The target is a DUF2521 family protein from Bacillaceae, possibly a single domain of it. The site is mostly helical, with leucines and an isoleucine set among charged side chains.

Target sequence: MGVIFTFKEKRRQKQMIFEKRALRELSLESLRASISRFLKEQPIKNRSIESIMEDYFLESAIESYLLGARYSKFSYYGEQVDAIRNRSLEEEKHLVNHLYHYFYFAGGLEDAANKQEVIYEKCKGFVETWWREGFHKGERRYKLRLIR

Starting 70-residue minibinder: QSRYDRLYRLFKDSWKAMKKNKEEGKKLLEEFEAVAASPDATLSKLLEIFQKFLEIDADDDDDDDDDDDD

Backbone model:
Amino acid sequence: MGVIFTFKEKRRQKQMIFEKRALRELSLESLRASISRFLKEQPIKNRSIESIMEDYFLESAIESYLLGARYSKFSYYGEQVDAIRNRSLEEEKHLVNHLYHYFYFAGGLEDAANKQEVIYEKCKGFVETWWREGFHKGERRYKLRLIR
Amino acid sequence: QSRYDRLYRLFKDSWKAMKKNKEEGKKLLEEFEAVAASPDATLSKLLEIFQKFLEIDADDDDDDDDDDDD
Repeated sequence: MGVIFTFKEKRRQKQMIFEKRALRELSLESLRASISRFLKEQPIKNRSIESIMEDYFLESAIESYLLGARYSKFSYYGEQVDAIRNRSLEEEKHLVNHLYHYFYFAGGLEDAANKQEVIYEKCKGFVETWWREGFHKGERRYKLRLIR
Repeated sequence: QSRYDRLYRLFKDSWKAMKKNKEEGKKLLEEFEAVAASPDATLSKLLEIFQKFLEIDADDDDDDDDDDDD
């Protein structure tokens, strides 16, 4: 039983526990409302794929939420949230680009050529919203642990 | 390849680590697997099942709050 094996197993267990606790605090009702609001503001052309599109938005929100929660530990070390967000910037950009690609292409929006920047900014805002929600939930949990 | 793999792996690992209510947790995991295999699977349905599981797996929070040792 090597030290490297024990270290990797301990990190995997800590990651599992952290993600489990973050998802326990995730409001599925708020998440569904957020997706519904986005799709009402940016309607997709083909309504037969709305369920699949909702799944992509759910996945994106969950990944963004977990990303923000993972970075909330740096608030415990005294960093300001905007500096912390810079640490996750490339990971957030990946999430934004992934969501934008699926929404724009699968939603049949390529015919709305003059809306690309607006749609991208809306996807960016959606990812940021859920990143901040995960961050705040994680930050509050760390603060409560410090008090108790 | 299933887009649900991350959630499924988390569910399975959480169930394996579960101390109490393990039989009830297994039933929820089996429900998750059955829904995931169905043609009308959605992440929304799967997340609902996982959140029911999280409600019965609530007593693990205290011992592992020290989750960032580096």

All structures and effects on binding described here are computed, not measured in a laboratory. Each round alters the parent, the best design so far, and residues belong to the binder unless marked as the target's.

## Round 1

Problem: What does T42R/S44R/Q51D do to the starting design?

Solution: It is far inferior by the score. No reliable pose emerges. In the parent, helix 3 hydrogen-bonds through S44 to target R32 and through Q51 to the backbone of target L23 and L26. Arginine may repel target R32, and aspartate cannot donate hydrogen bonds.

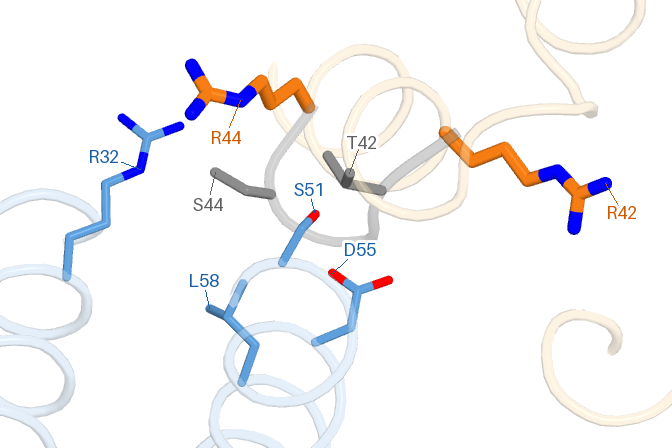
S44R and T42R, overlaid on the parent's pose near target R32 and D55, with old side chains gray, new ones orange and target residues blue. Only one of the repeated predictions is pictured each time, with dashes for its possible hydrogen bonds; the discussion ignores those that don't recur across predictions.

## Round 2

Problem: How does L47Y/D57L/A58E/D64S fare?

Solution: The calculation strongly disfavors it. In helix 3, Y47 adds target L23 to its packing against target L28 and I62, but its hydroxyl may suit these nonpolar neighbors poorly. L57 gives up the salt bridge to target K20.

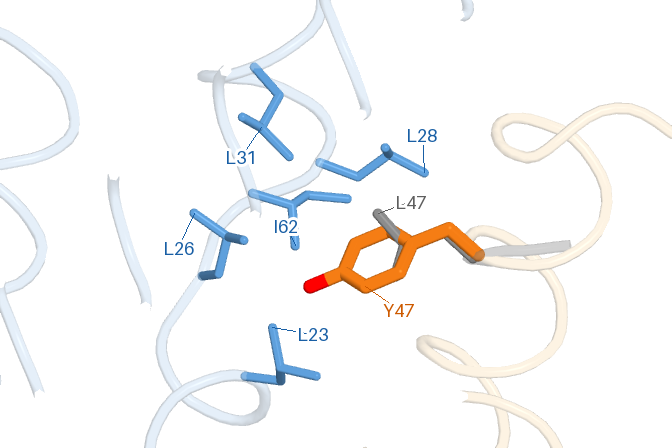
L47Y among target L23, L28 and I62.

## Round 3

Problem: What follows from L43I/E48R/D61E/D66N?

Solution: It is expected to hurt. I43 keeps the leucine's contacts, and E61 pairs with target R21 as well as R24. R48, however, loses the salt bridge to target R32, making this charge reversal a plausible cause.

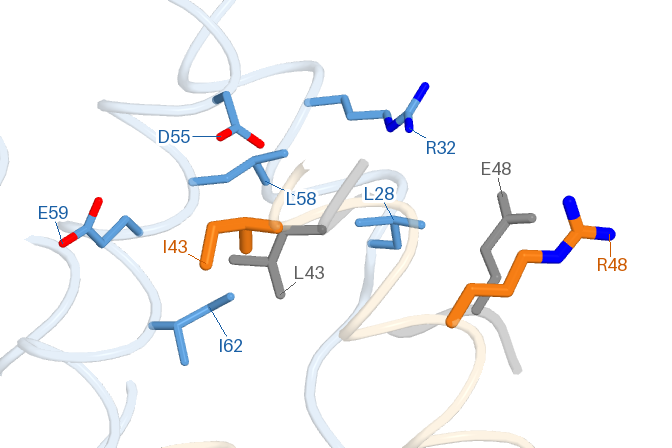
L43I and E48R near target R32, D55 and L58.

## Round 4

Problem: Does S14G/F50L/Q51K/D61E change the prediction?

Solution: The score is essentially unchanged, and the parent stays. K51 extends the backbone hydrogen bonding to target R24 and rests against target L28, while E61 loses the salt bridge to target R24. These effects may cancel.

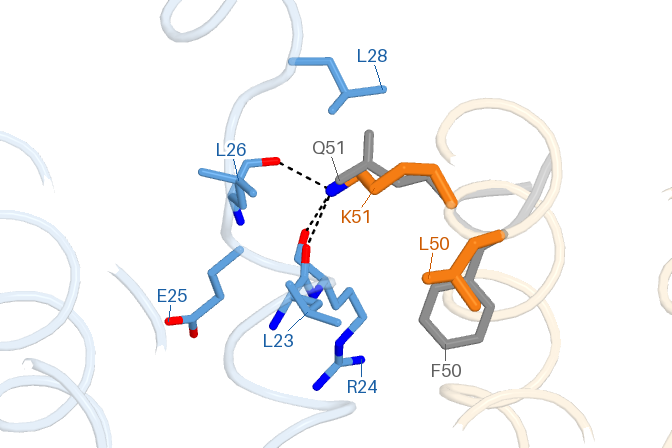
Q51K and F50L beside target L23, R24 and L26.

## Round 5

Problem: What is the effect of Y4I/A58L/D61R?

Solution: It is superior by the score and becomes the parent. Position 4 loses its hydrogen bond to target D55, position 61 loses its salt bridge, and no new side chain holds a lasting contact. The gain may come from a shifted pose, in which R3 of helix 1 meets target E59 and E63.

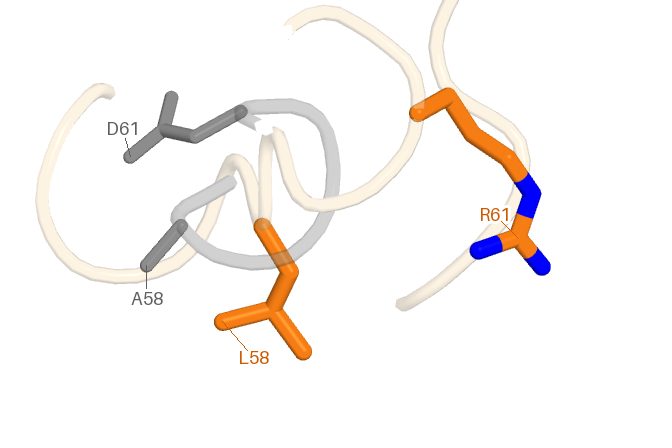
D61R and A58L, with the old binder overlaid on the new pose and no target residue near enough to draw.

## Round 6

Problem: How does S44E/L47F/Q51K/L58A compare with this parent?

Solution: The calculation favors it, so it is carried forward. E44 turns a hydrogen bond with target R32 into a salt bridge, despite lying near target E54. F47 packs against target L23, L26, L28 and I62, a patch that L47 only grazed after the shift. K51 bonds to the backbone of target L23, R24 and L26, whose carbonyls would suit its ammonium group. Any of these could contribute.

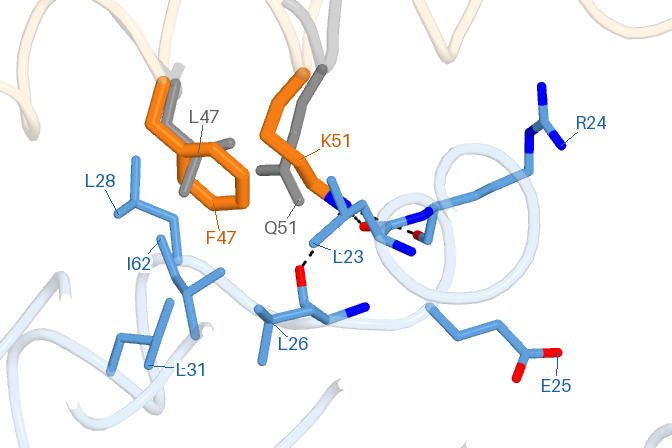
Q51K and L47F with target L23, R24, L26, L28 and I62.

## Round 7

Problem: What happens with Q1Y/R6Y/D70Y?

Solution: It is inferior by the score. The terminal tyrosines gain no contacts. In helix 1, Y6 touches target E19 and L66 but forfeits the salt bridge to target E63, suggesting that this acidic area prefers a positive charge.

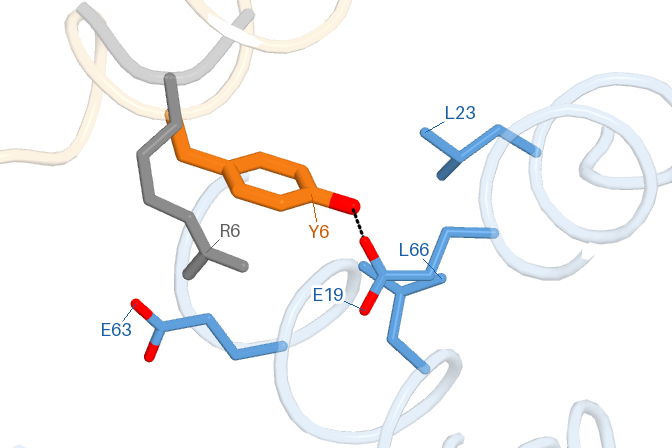
R6Y near target E19, E63 and L66.

## Round 8

Problem: Where does F50L/D57E/D62G leave the design?

Solution: This set is expected to hurt. The longer E57 still pairs with target K20 but loses the backbone hydrogen bond to target R24. L50, like F50, only brushes target L23, and position 62 stays unengaged, so the cause is uncertain.

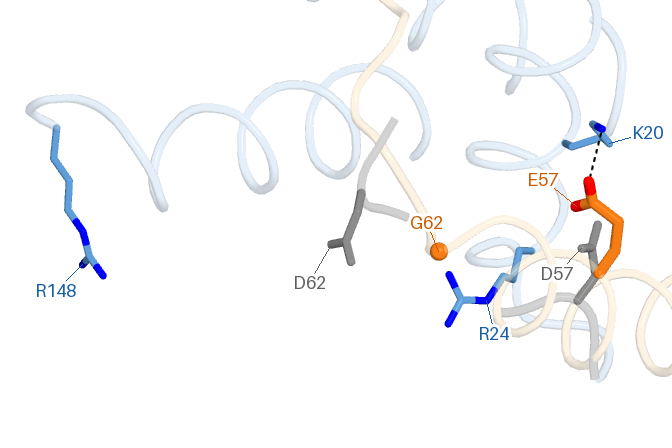
D57E and D62G with target K20, R24 and R148.

## Round 9

Problem: What does L54A/D57E/D67E do?

Solution: It is heavily disfavored by the calculation. L54 of helix 3 lies against target K20, L23 and R24, whereas alanine scarcely reaches target R24. The lost packing probably matters, even though E57 pairs with both basic residues.

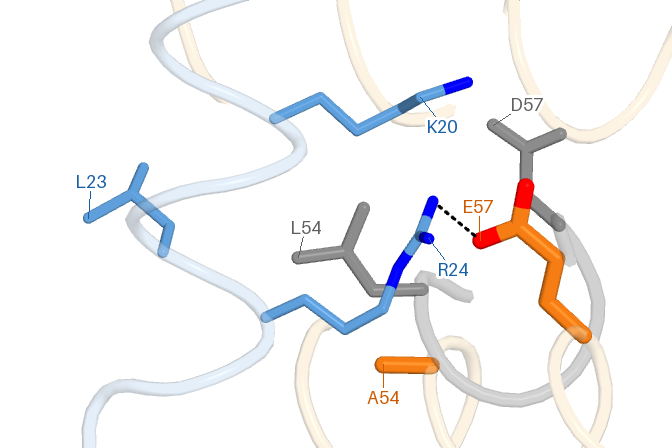
D57E and L54A beside target K20, L23 and R24.

## Round 10

Problem: How does E44S/F47H/D67R perform?

Solution: The variant is inferior by the score. S44 reduces the salt bridge with target R32 to a hydrogen bond. The smaller, more polar H47 keeps target L28 and I62 but loses L23 and L26. Either change could account for the decline.

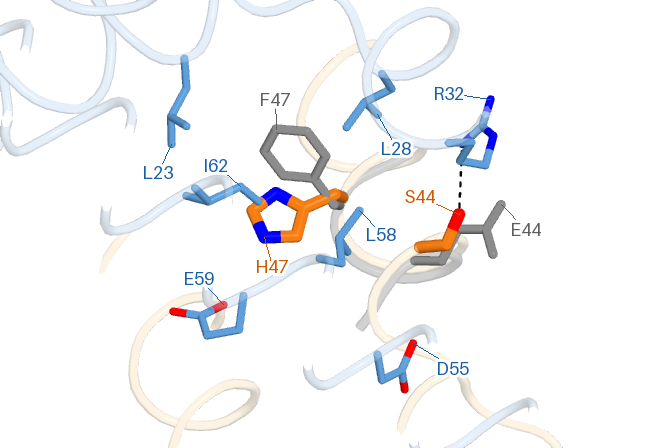
F47H and E44S near target L23, L28, R32 and I62.

## Round 11

Problem: What comes of L54F/D63E/D68S?

Solution: It is expected to hurt considerably. F54 touches the same target residues as leucine, while E63 in the acidic tail loses a backbone hydrogen bond to target R21. The ring may fit less well, but the contacts do not explain so large a drop.

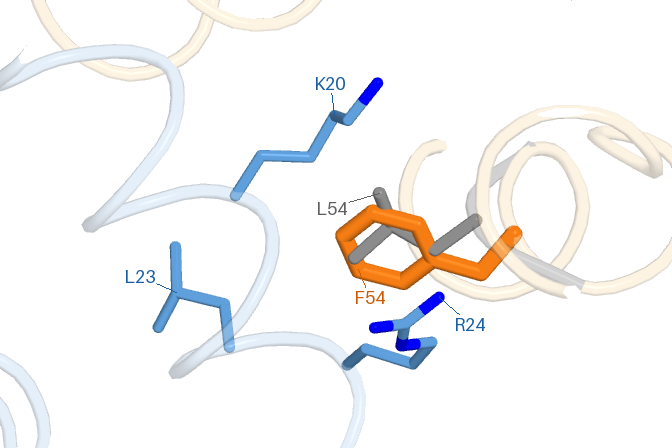
L54F against target K20, L23 and R24.

## Round 12

Problem: How is F50M/R61L/D63Y/D66E judged?

Solution: It is far inferior by the score. L61 gains contacts with target I17 and R21, but Y63 loses its hold on target R21, M50 leaves target L23, and E44 loses its backbone hydrogen bond to target D55. No single loss clearly explains the result.

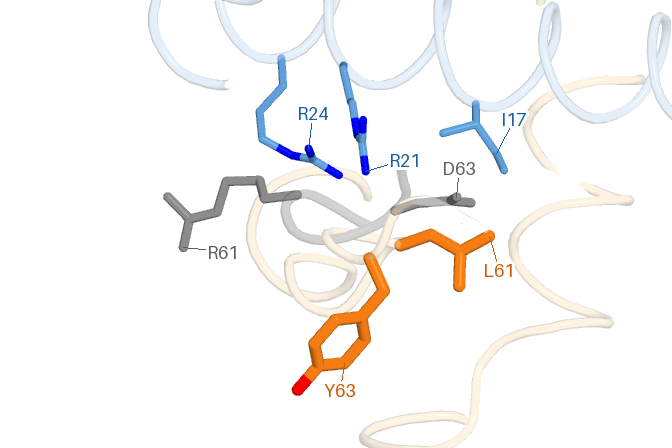
D63Y and R61L near target I17, R21 and R24.

## Round 13

Problem: What is predicted for E44M/E48V/K51D/L54N?

Solution: The calculation disfavors it. M44 and V48 pack against the target but cannot form salt bridges with its R32. D51 loses the backbone hydrogen bonds, and N54 bonds to the backbone of target K20 but leaves target L23. The penalty may be shared.

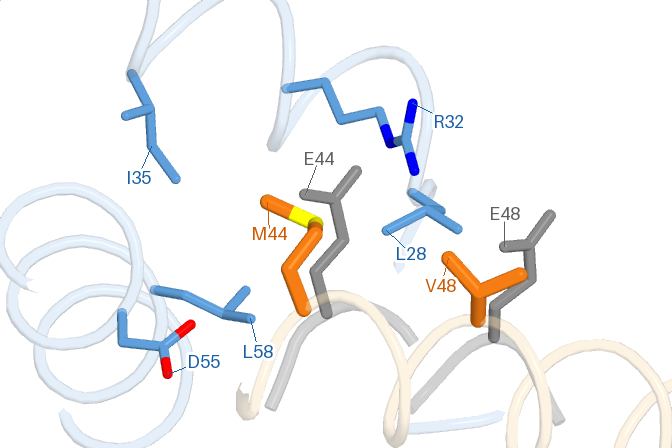
E44M and E48V near target L28, R32 and L58.

## Round 14

Problem: What does R3N/L7F/A17S do in helix 1?

Solution: It is expected to help and becomes the parent. The pose shifts, and N3 trades a salt bridge for hydrogen bonds to target E59 and E63, also packing against target I62. F7 reaches target L23, which L7 did not, and F50 joins it. S17 makes no lasting contact. Closer packing may underlie the gain, though no substitution is isolated.

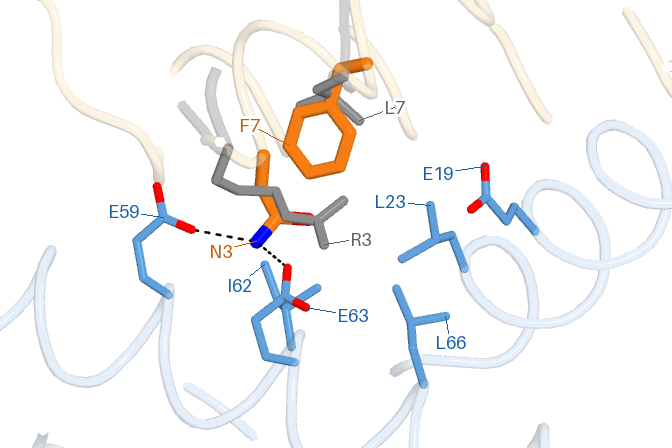
R3N and L7F with target L23, E59, I62 and E63.

## Round 15

Problem: How does D13E/E55A/R61E compare?

Solution: It is about level by the score, so the parent is kept. E13 stays against target M16 but loses the salt bridge to target R12. Removing R61 from beside the like-charged target K20, and a new pairing of R9 with target E19, may compensate.

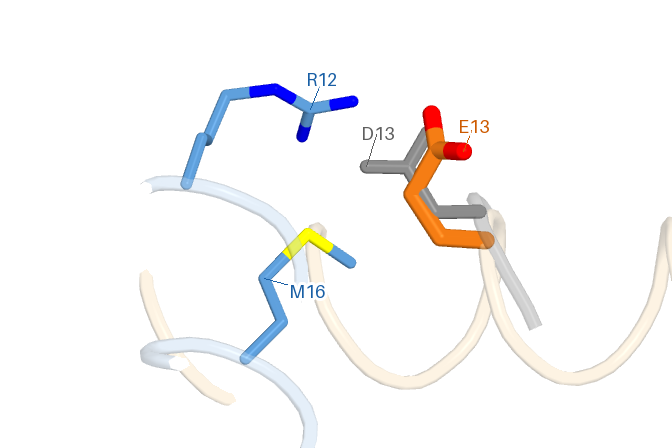
D13E beside target R12 and M16.

## Round 16

Problem: What results from T42Y/E55W/A58L/D68Q?

Solution: It is disfavored by the calculation. Y42 gains packing against target D55, but W55 and Q68 find no lasting partner, and L58 loses alanine's contact with target R24. The added nonpolar bulk may largely be left exposed.

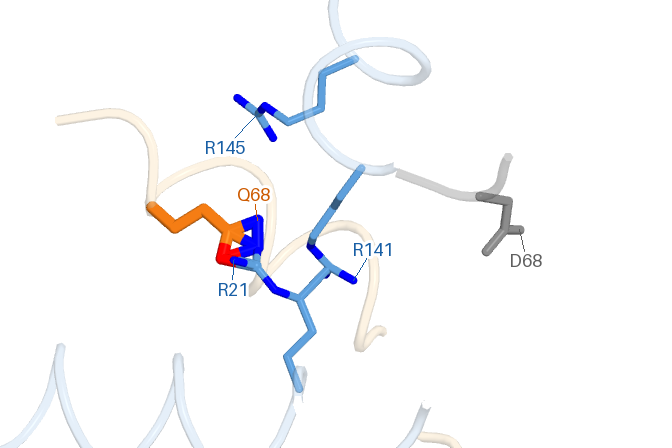
D68Q near target R21, R141 and R145, with the old binder overlaid on the new pose.

## The final design

The best design comes from round 14 and carries R3N/Y4I/L7F/A17S/S44E/L47F/Q51K/D61R. It is far superior to the start by the score, and its interface is predicted with confidence.

Final sequence: QSNIDRFYRLFKDSWKSMKKNKEEGKKLLEEFEAVAASPDATLEKLFEIFKKFLEIDADDRDDDDDDDDD

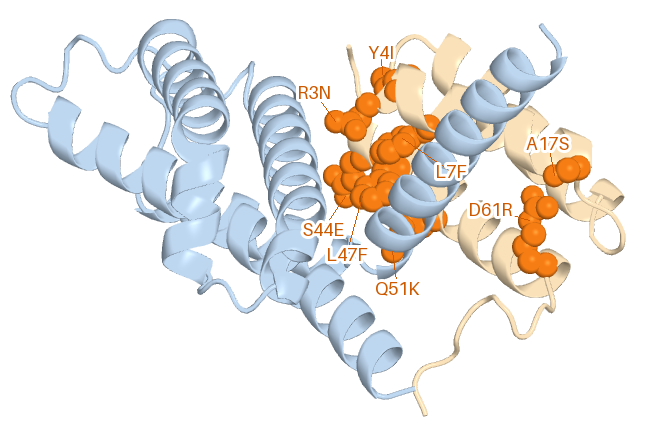
The final complex, with the target pale blue, the binder pale orange and side chains that differ from the start as orange spheres.

## What this target wants

The predictions favor a nonpolar center: F47 against target L26, L28, L31 and I62, F7 and F50 against target L23, and leucines at 10, 43 and 54. Around it they favor matched polar partners: glutamates at 44 and 48 for target R32, aspartate at 57 for target K20, arginine at 6 for target E19 and E63, asparagine at 3 for target E59 and E63, and lysine at 51 for the backbone around target R24.

They argue against arginine facing target R32, aspartate at 51, polar rings at 47, and replacing L54 or D57. Since every substitution came with others, these preferences remain inferences.